# Shaping a minibinder for a Paenibacillus DUF3888 protein

The target is a DUF3888 domain-containing protein from Paenibacillus lycopersici, possibly just one domain of it.

Target sequence: MLLLLLLPHMEHELAKGYADVLKSPPMLYPYYVDVVNTERLNGFRGFSLRIVLDAVPTVGPHIAVGEDKFTFDISPIADVKLVRYEHVKGPDPSSFPPNYKDLLK

Starting binder, 83 residues: QNPSSNERRFARILLALALGVISDGGDPKEVMRLADRAYEDARRKGVTSPREQLRSVIDFASKEDSESAKYMREIAEMLLKLI

In silico complex, binder last:
């Protein structure tokens, strides 16, 4: 999948962003990543694009730990560039199954 | 298997193309699925230059019966003129 080009960048940021609250880095499954916005940077029909992705990282048996947004700049001629990482919410310990609360720090 | 630098470049080009279609009103899930199929089709054919890869995408999109494919073909033709 073409979004797999971006996944290593997102996982790197999630490992850093959750390091203080999770015992292990969260995982990111492609089906938990949505394209929520796109924008042309160079005017109409330009090929320099800005994309916003909304992601739900997980731990253990697909337990959602939060919501995070990533902004990338994409073009035909340059490597992808992570422009912004935003942690939107979570983790919420009260939403964890009781037998998985030890995954939290 | 790690993709070559040409495969990464083509993936980036096709991702930019697909995002352009989405920016023009295409359904994100439909367009991304279509672009993934076009990517794999070009890889299976073994084309390696950006122009040949775009021509392969145009040929692929011309055989698809959807509005997203029509847009993808039109944008690919425009990009081909720029490179």
């Amino acid at each position: 999948m073409l979004l797999l080009l971006l996944l290593p960048h997102m996982e790197h940021e999630l490992a850093k962003g959750y390091a203080d609250v999770l015992k292990s880095p969260p995982m990111l499954y492609p089906y938990y990543v949505d394209v929520v916005n796109t924008e042309r940077l160079n005017g109409f029909r330009g090929f320099s694009l800005r994309i916003v992705l909304d992601a739900v990282p997980t731990v253990g048996p697909h337990i959602a730990v939060g919501e995070d947004k990533f902004t990338f700049d994409i073009s035909p001629i340059a490597d992808v560039k992570l422009v912004r990482y935003e942690h939107v919410k979570g983790p919420d310990p009260s939403s964890f199954p009781p037998n998985y609360k030890d995954l939290l720090k | 298997q790690n993709p070559s630098s040409n495969e990464r470049r083509f993936a980036r080009i096709l991702l930019a193309l697909a995002l352009g279609v989405i920016s023009d009103g295409g359904d994100p899930k439909e367009v991304m699925r279509l672009a993934d199929r076009a990517y794999e089709d070009a890889r299976r054919k073994g084309v390696t230059s950006p122009r040949e890869q775009l021509r392969s995408v145009i040929d692929f999109a011309s055989k698809e019966d959807s509005e997203s494919a029509k847009y993808m073909r039109e944008i690919a033709e425009m990009l081909l003129k720029l490179i």

The binder's helix 1 runs along the target, with L15 against target L6 and I74, and L19 against target L49, I51 and I74. Binder R12 and D24 form salt bridges with target D79 and R40, respectively. Helix 2 meets the target's N-terminal M1, L2 and L3, while helix 4 rests I75, L79 and L82 on target F47.

All structures and binding changes here are computational predictions, not observations. Every mutation is in the binder, and each trial modifies the current lead, initially the starting design.

## Trial 1: D36Y, L79V

Problem: What do D36Y in helix 2 and L79V in helix 4 do?

Solution: Computed binding goes down, and the variant has no reliable placement. Tyrosine removes the carboxylate at a position that hydrogen-bonds to target L2's backbone, while valine shortens a side chain touching target F47. Either could be responsible.

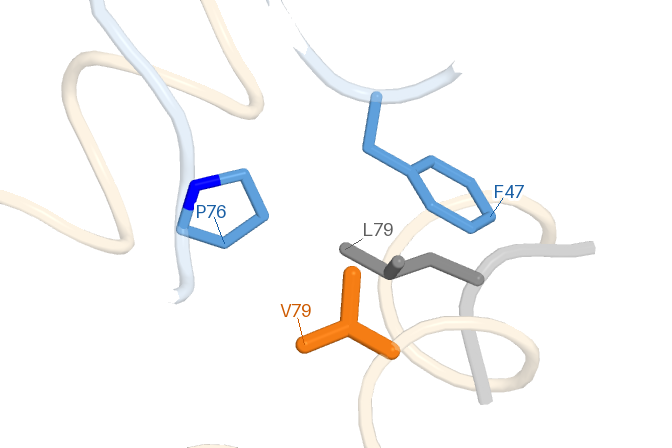
L79V near target F47 and P76, with the old side chain gray, the new one orange and target residues blue. Here and below, any dashes link polar atoms that lie close in one sampled model; the description keeps to bonds found in a majority of the models.

## Trial 2: R9K, R12F, L14A, L19Q

Problem: How does helix 1 take R9K, R12F, L14A and L19Q?

Solution: The set is expected to hurt, and its position on the target is uncertain. R9 has no lasting contact to lose, and L14A trims a contact with target L2. Phenylalanine cannot keep R12's salt bridge, and glutamine brings an amide to a hydrophobic patch, though neither is tested alone.

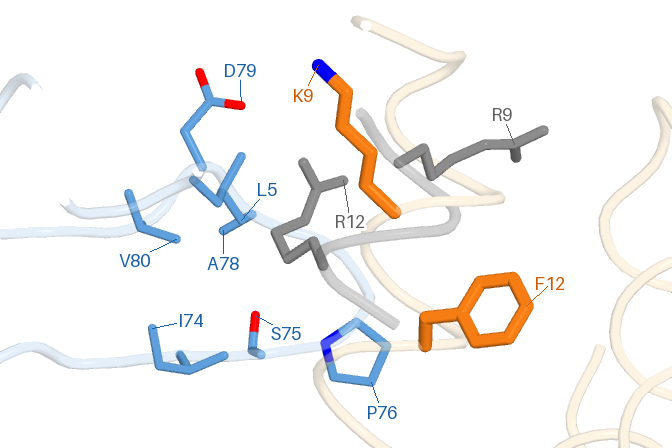
R12F and R9K, overlaid on the earlier design's pose, near target L5, A78 and D79.

## Trial 3: G20A, M78E

Problem: What follows from G20A in helix 1 and M78E in helix 4?

Solution: Computed binding goes up sharply, and both mutations enter the current lead. Position 20 trades a backbone hydrogen bond to target R40 for packing on target F47. Position 78 leaves target R45 and only grazes F47. Alanine may fill a small gap and steady the helix, but the pair shares the credit.

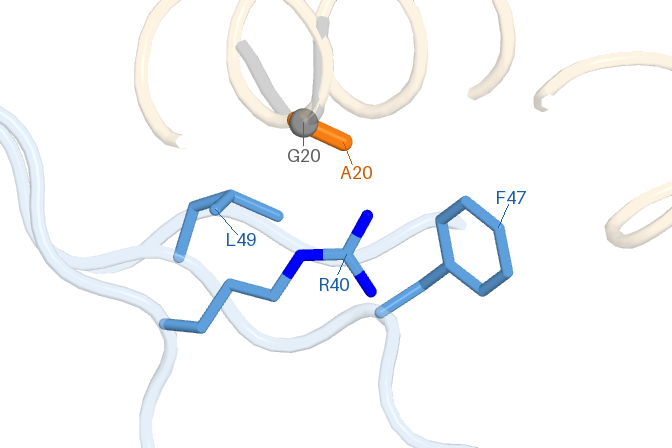
G20A beside target R40, F47 and L49.

## Trial 4: A11V, A20Y, D36W

Problem: How do A11V, A20Y and D36W fare?

Solution: The calculation strongly disfavors them and settles on no dependable arrangement. A11 only brushes target L2 and L5, but A20 sits against target F47, where tyrosine may not fit. Tryptophan also lacks the carboxylate with which D36 likely holds the backbone of target M1 and L2.

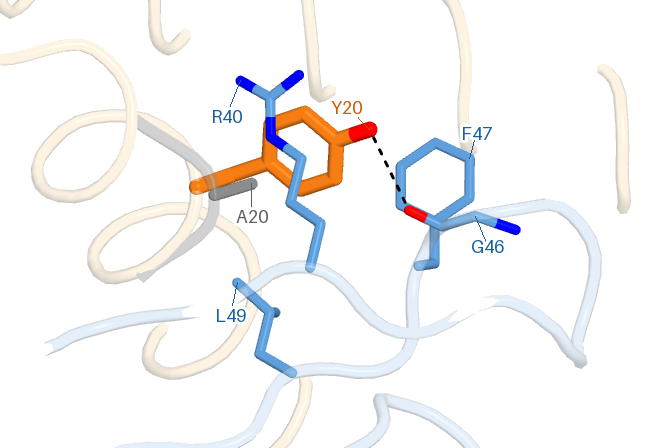
A20Y near target R40, G46, F47 and L49.

## Trial 5: I13E, I22M, L82I

Problem: What is the effect of I13E, I22M and L82I?

Solution: Computed binding goes down. The three positions still touch target P76, T38 and F47, respectively, so the contacts explain little. Placing glutamate's charge against a nonpolar proline is one possible cost.

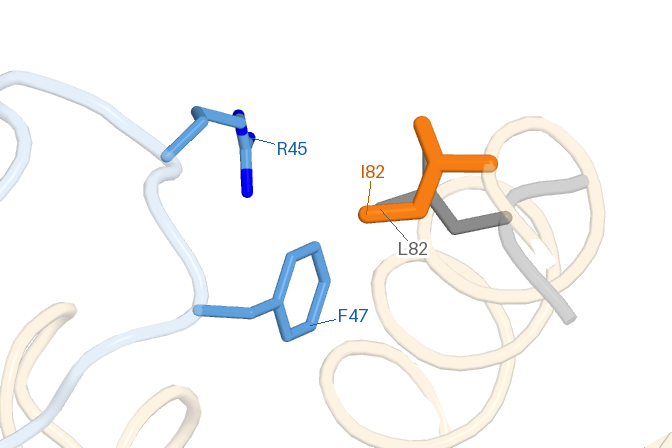
L82I beside target R45 and F47.

## Trial 6: L14A, S23A, I75E

Problem: What happens with L14A, S23A and I75E?

Solution: These are expected to help, and all three join the current lead. A14 still touches target L2. A23 keeps the backbone hydrogen bond to target T38 and adds packing on T38 and E39. E75 stays against target F47 and gains a salt bridge with target R40, a plausible contributor to the improvement.

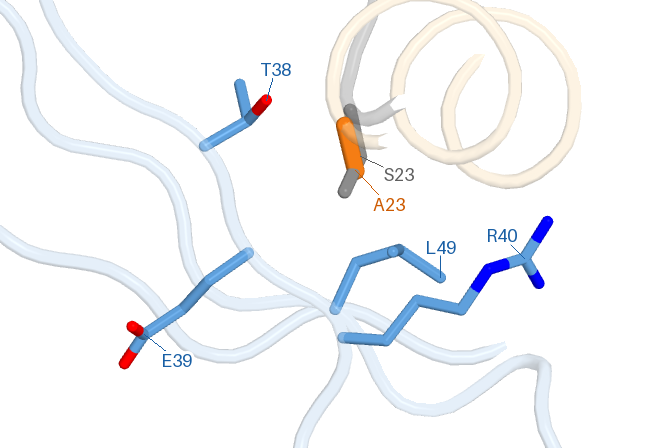
S23A beside target T38, E39 and R40.

## Trial 7: A11M, R12V, I22M

Problem: How do A11M, R12V and I22M affect helix 1?

Solution: Computed binding holds about level, so the current lead stays. V12 gives up arginine's hydrogen bond to target A78 and salt bridge to target D79, but binder R8 takes over the bridge. M11 reaches target L2, and M22 adds a backbone hydrogen bond to target T38. Gains and losses may cancel.

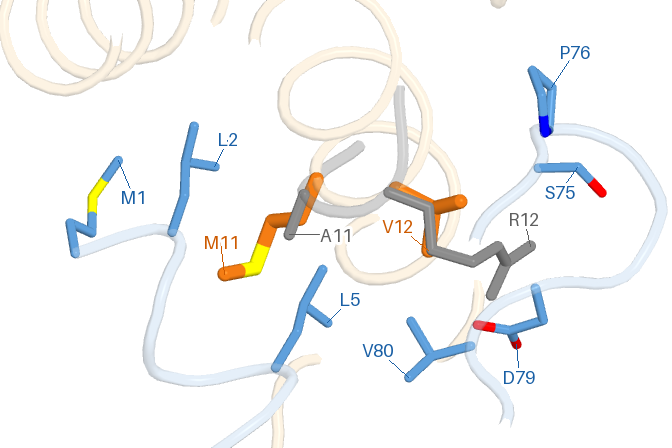
R12V and A11M near target L2, L5 and D79.

## Trial 8: I22V, L79D

Problem: What comes of I22V and L79D?

Solution: Computed binding goes down steeply. V22 still touches target T38, but position 79 loses target P76, and binder A20 comes away from target F47. Aspartate is short and charged, probably a poor substitute for leucine between two nonpolar rings.

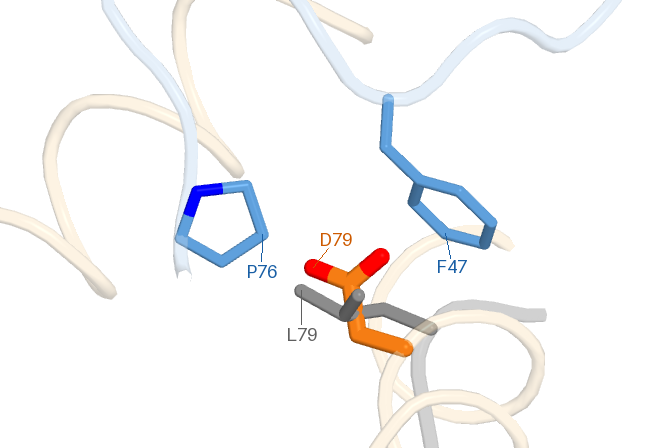
L79D beside target F47 and P76.

## Trial 9: A20L, D36R, E75R

Problem: How does the design respond to A20L, D36R and E75R?

Solution: They are expected to hurt badly, and no trustworthy complex emerges. Leucine may crowd the space by target F47. Arginine at 36 cannot accept hydrogen bonds from the target's backbone, and arginine at 75 replaces a salt bridge to target R40 with likely repulsion.

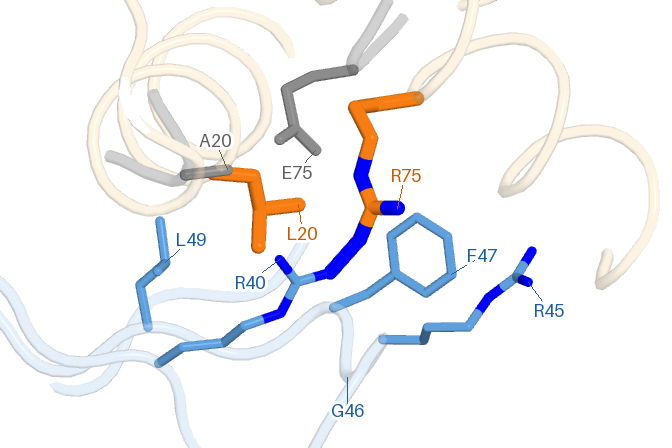
A20L and E75R near target R40, R45 and F47.

## Trial 10: A14E, A23T, A35V

Problem: What do A14E, A23T and A35V change?

Solution: The calculation shows no real preference, and none is kept. E14 still touches target L2, and T23 hydrogen-bonds to target T38. V35 in helix 2 packs more closely on L2, but binder D36 and Y39 lose their hold on that residue, suggesting an even trade.

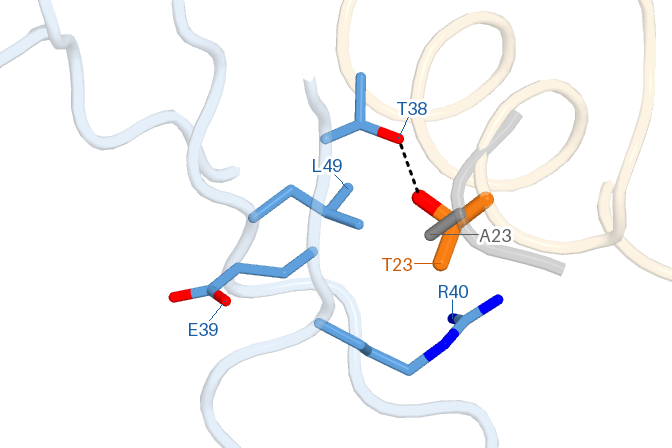
A23T beside target T38, E39 and R40.

## Trial 11: A23L, M32V, E40V

Problem: Where do A23L, M32V and E40V take the design?

Solution: Computed binding goes down by a wide margin. L23 reaches target R40 but loses the backbone hydrogen bond to target T38, perhaps because its bulk holds the helix away. The shorter V32 no longer holds target L3, and position 40 loses a faint touch on target M1.

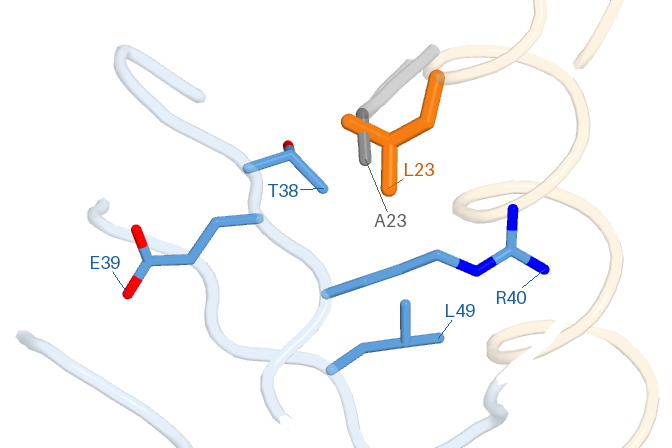
A23L beside target T38, E39 and R40.

## Trial 12: R12K, L79F

Problem: What results from R12K and L79F?

Solution: The pair is heavily disfavored by the calculation. K12 keeps the hydrogen bond to target A78 but loses target L5 and the D79 salt bridge, with no replacement bridge from binder R8. F79 still touches target F47 and P76, yet binder E78 loses F47, so the larger ring may displace helix 4.

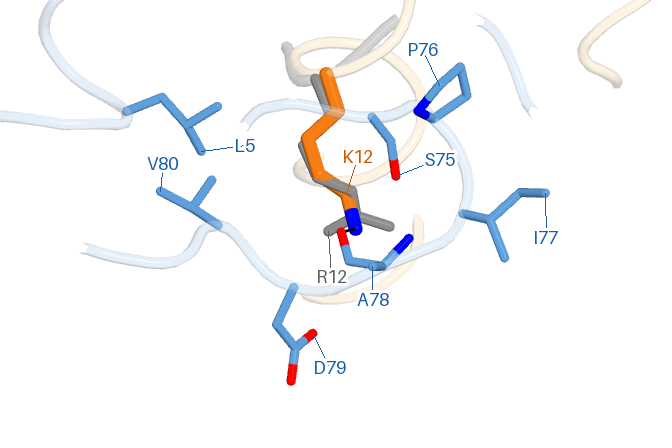
R12K near target L5, A78, D79 and V80.

## Trial 13: A14W, A23Y, D24Q, D36I

Problem: What is the outcome of A14W, A23Y, D24Q and D36I?

Solution: Computed binding goes down greatly, leaving the binder's placement unresolved. Large rings replace alanines facing target L2 and T38, glutamine removes a charge paired with target R40, and isoleucine's side chain cannot hydrogen-bond to L2's backbone. Any of these could disrupt the fit.

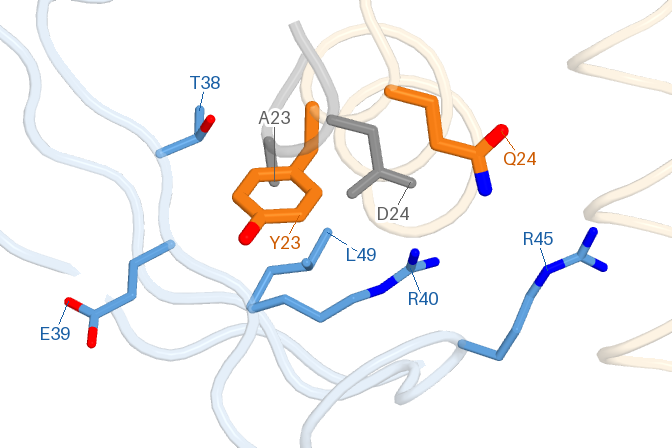
A23Y and D24Q near target T38, E39 and R40.

## Trial 14: R12V, L19T, I22M, M32L

Problem: How do R12V, L19T, I22M and M32L act together?

Solution: The calculation favors them, and all four pass into the current lead. V12 rests on target L5 and V80 while binder R8 bridges to target D79. T19 exchanges target I51 for T38, M22 gains target V35 and a backbone hydrogen bond to T38, and L32 keeps target L3.

R12V and I22M also appear in the level trial 7, which hints that L19T or M32L matters. The smaller threonine may let helix 1 settle differently, since binder A20 moves from target F47 to L49.

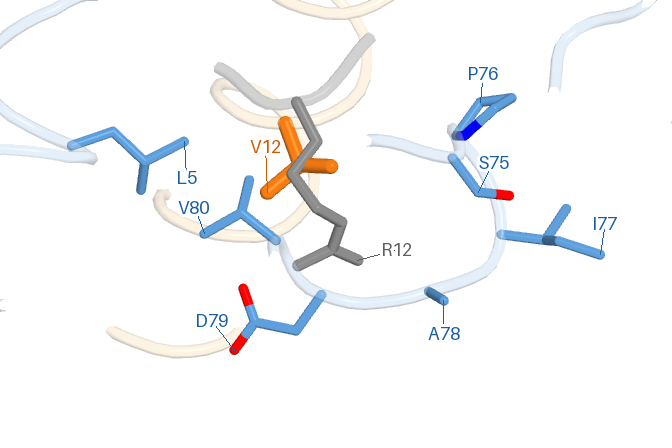
R12V near target L5, D79 and V80.

## Trial 15: R8K, D36E, L79Q

Problem: What do R8K, D36E and L79Q bring?

Solution: They are expected to hurt considerably. K8 loses the salt bridge to target D79 and scarcely reaches target L5. The longer E36 hydrogen-bonds to the backbone of target M1 instead of L2, and polar Q79 loses target P76. Keeping the same charge does not guarantee the same geometry.

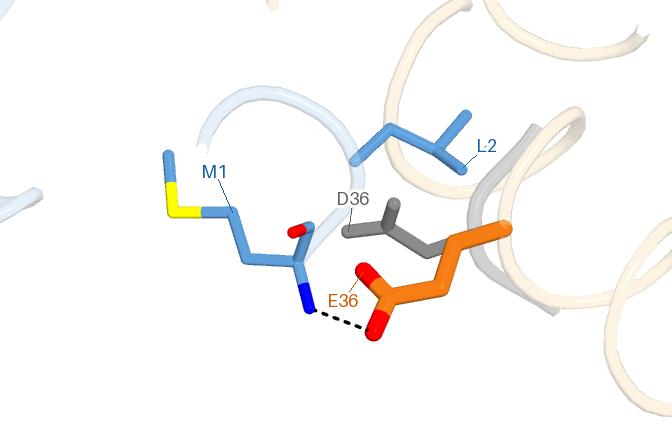
D36E beside target M1 and L2.

## Trial 16: A11M, D24E

Problem: How do A11M and D24E compare with the current lead?

Solution: Computed binding is essentially unchanged, and neither is adopted. M11 adds target L2 to its contact with L5, while E24 preserves the salt bridge to target R40. Both positions seem to have room for a longer side chain.

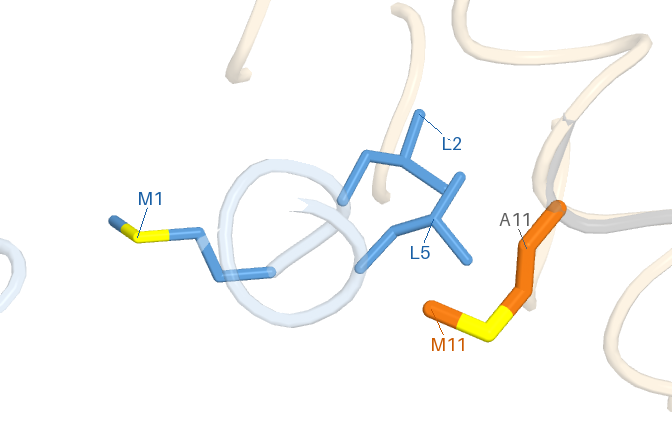
A11M near target M1, L2 and L5.

## Trial 17: A20S, M22F, L82F

Problem: What happens under A20S, M22F and L82F?

Solution: Computed binding goes down substantially. F22 and F82 reach target I51 and I77, respectively, but position 22 loses its backbone hydrogen bond to target T38. S20 sets a hydroxyl against hydrophobic target L49. These costs may outweigh the added packing.

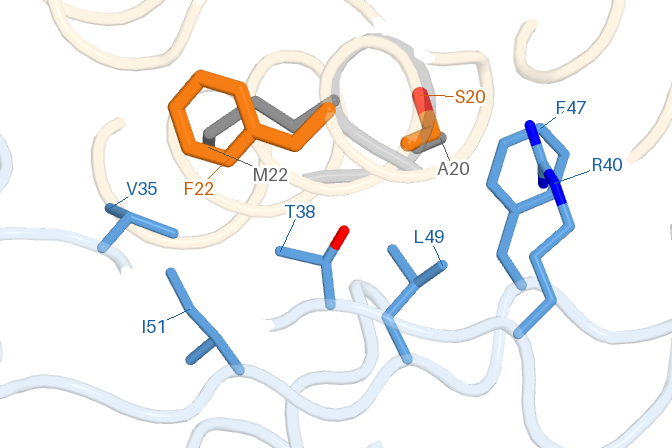
M22F and A20S near target V35, T38, L49 and I51.

## Trial 18: L32H, L79I

Problem: What is the effect of L32H and L79I?

Solution: The calculation disfavors this pair. H32 touches target L2 as well as L3, while binder A14 loses L2, and I79 keeps target F47 and P76. The contacts offer no clear cause, though polar histidine may suit these leucines poorly.

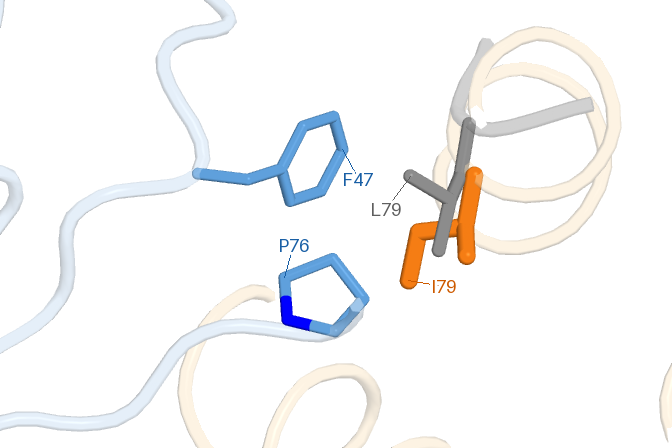
L79I beside target F47 and P76.

## The final design and what the target wants

The best design comes from trial 14 and carries R12V, L14A, L19T, G20A, I22M, S23A, M32L, I75E and M78E. Its computed binding is far above the starting design's, and its interface is predicted with confidence.

Final sequence: QNPSSNERRFAVIALALATAVMADGGDPKEVLRLADRAYEDARRKGVTSPREQLRSVIDFASKEDSESAKYMREEAEELLKLI

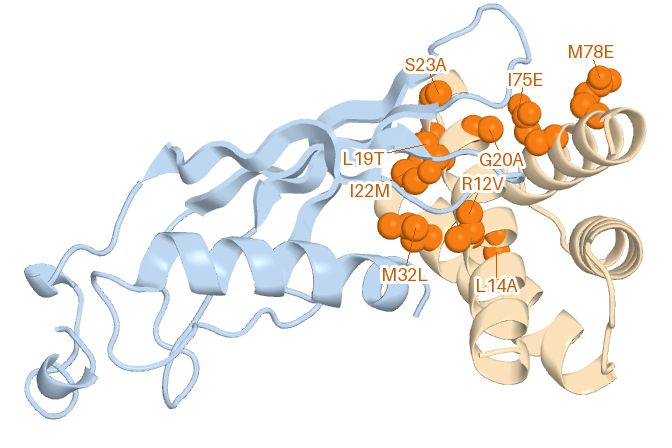
The final complex, with the target pale blue, the binder pale orange and side chains that differ from the start as orange spheres.

Because mutations come in groups, preferences at single positions are inferences. Along helix 1, the predictions favor a close fit: alanine at 20 by target L49, alanine or threonine at 23, and T19 and M22 around target T38, with backbone hydrogen bonds to that residue preserved. Nonpolar V12, I13, L15 and L32 cover target L5, P76, L6 and L3, respectively.

They also favor complementary charges: acidic residues at binder 24 and 75 facing target R40, with E75 also reaching R45, and an arginine at 8 or 12 for target D79. Binder D36 holds the target's N-terminal backbone, and L79 and L82 lie on target F47. Every variant replacing one of those three is disfavored.

The predictions argue against bulky side chains at 20 or 23, lysine in place of the bridging arginine, and a positive charge at 75.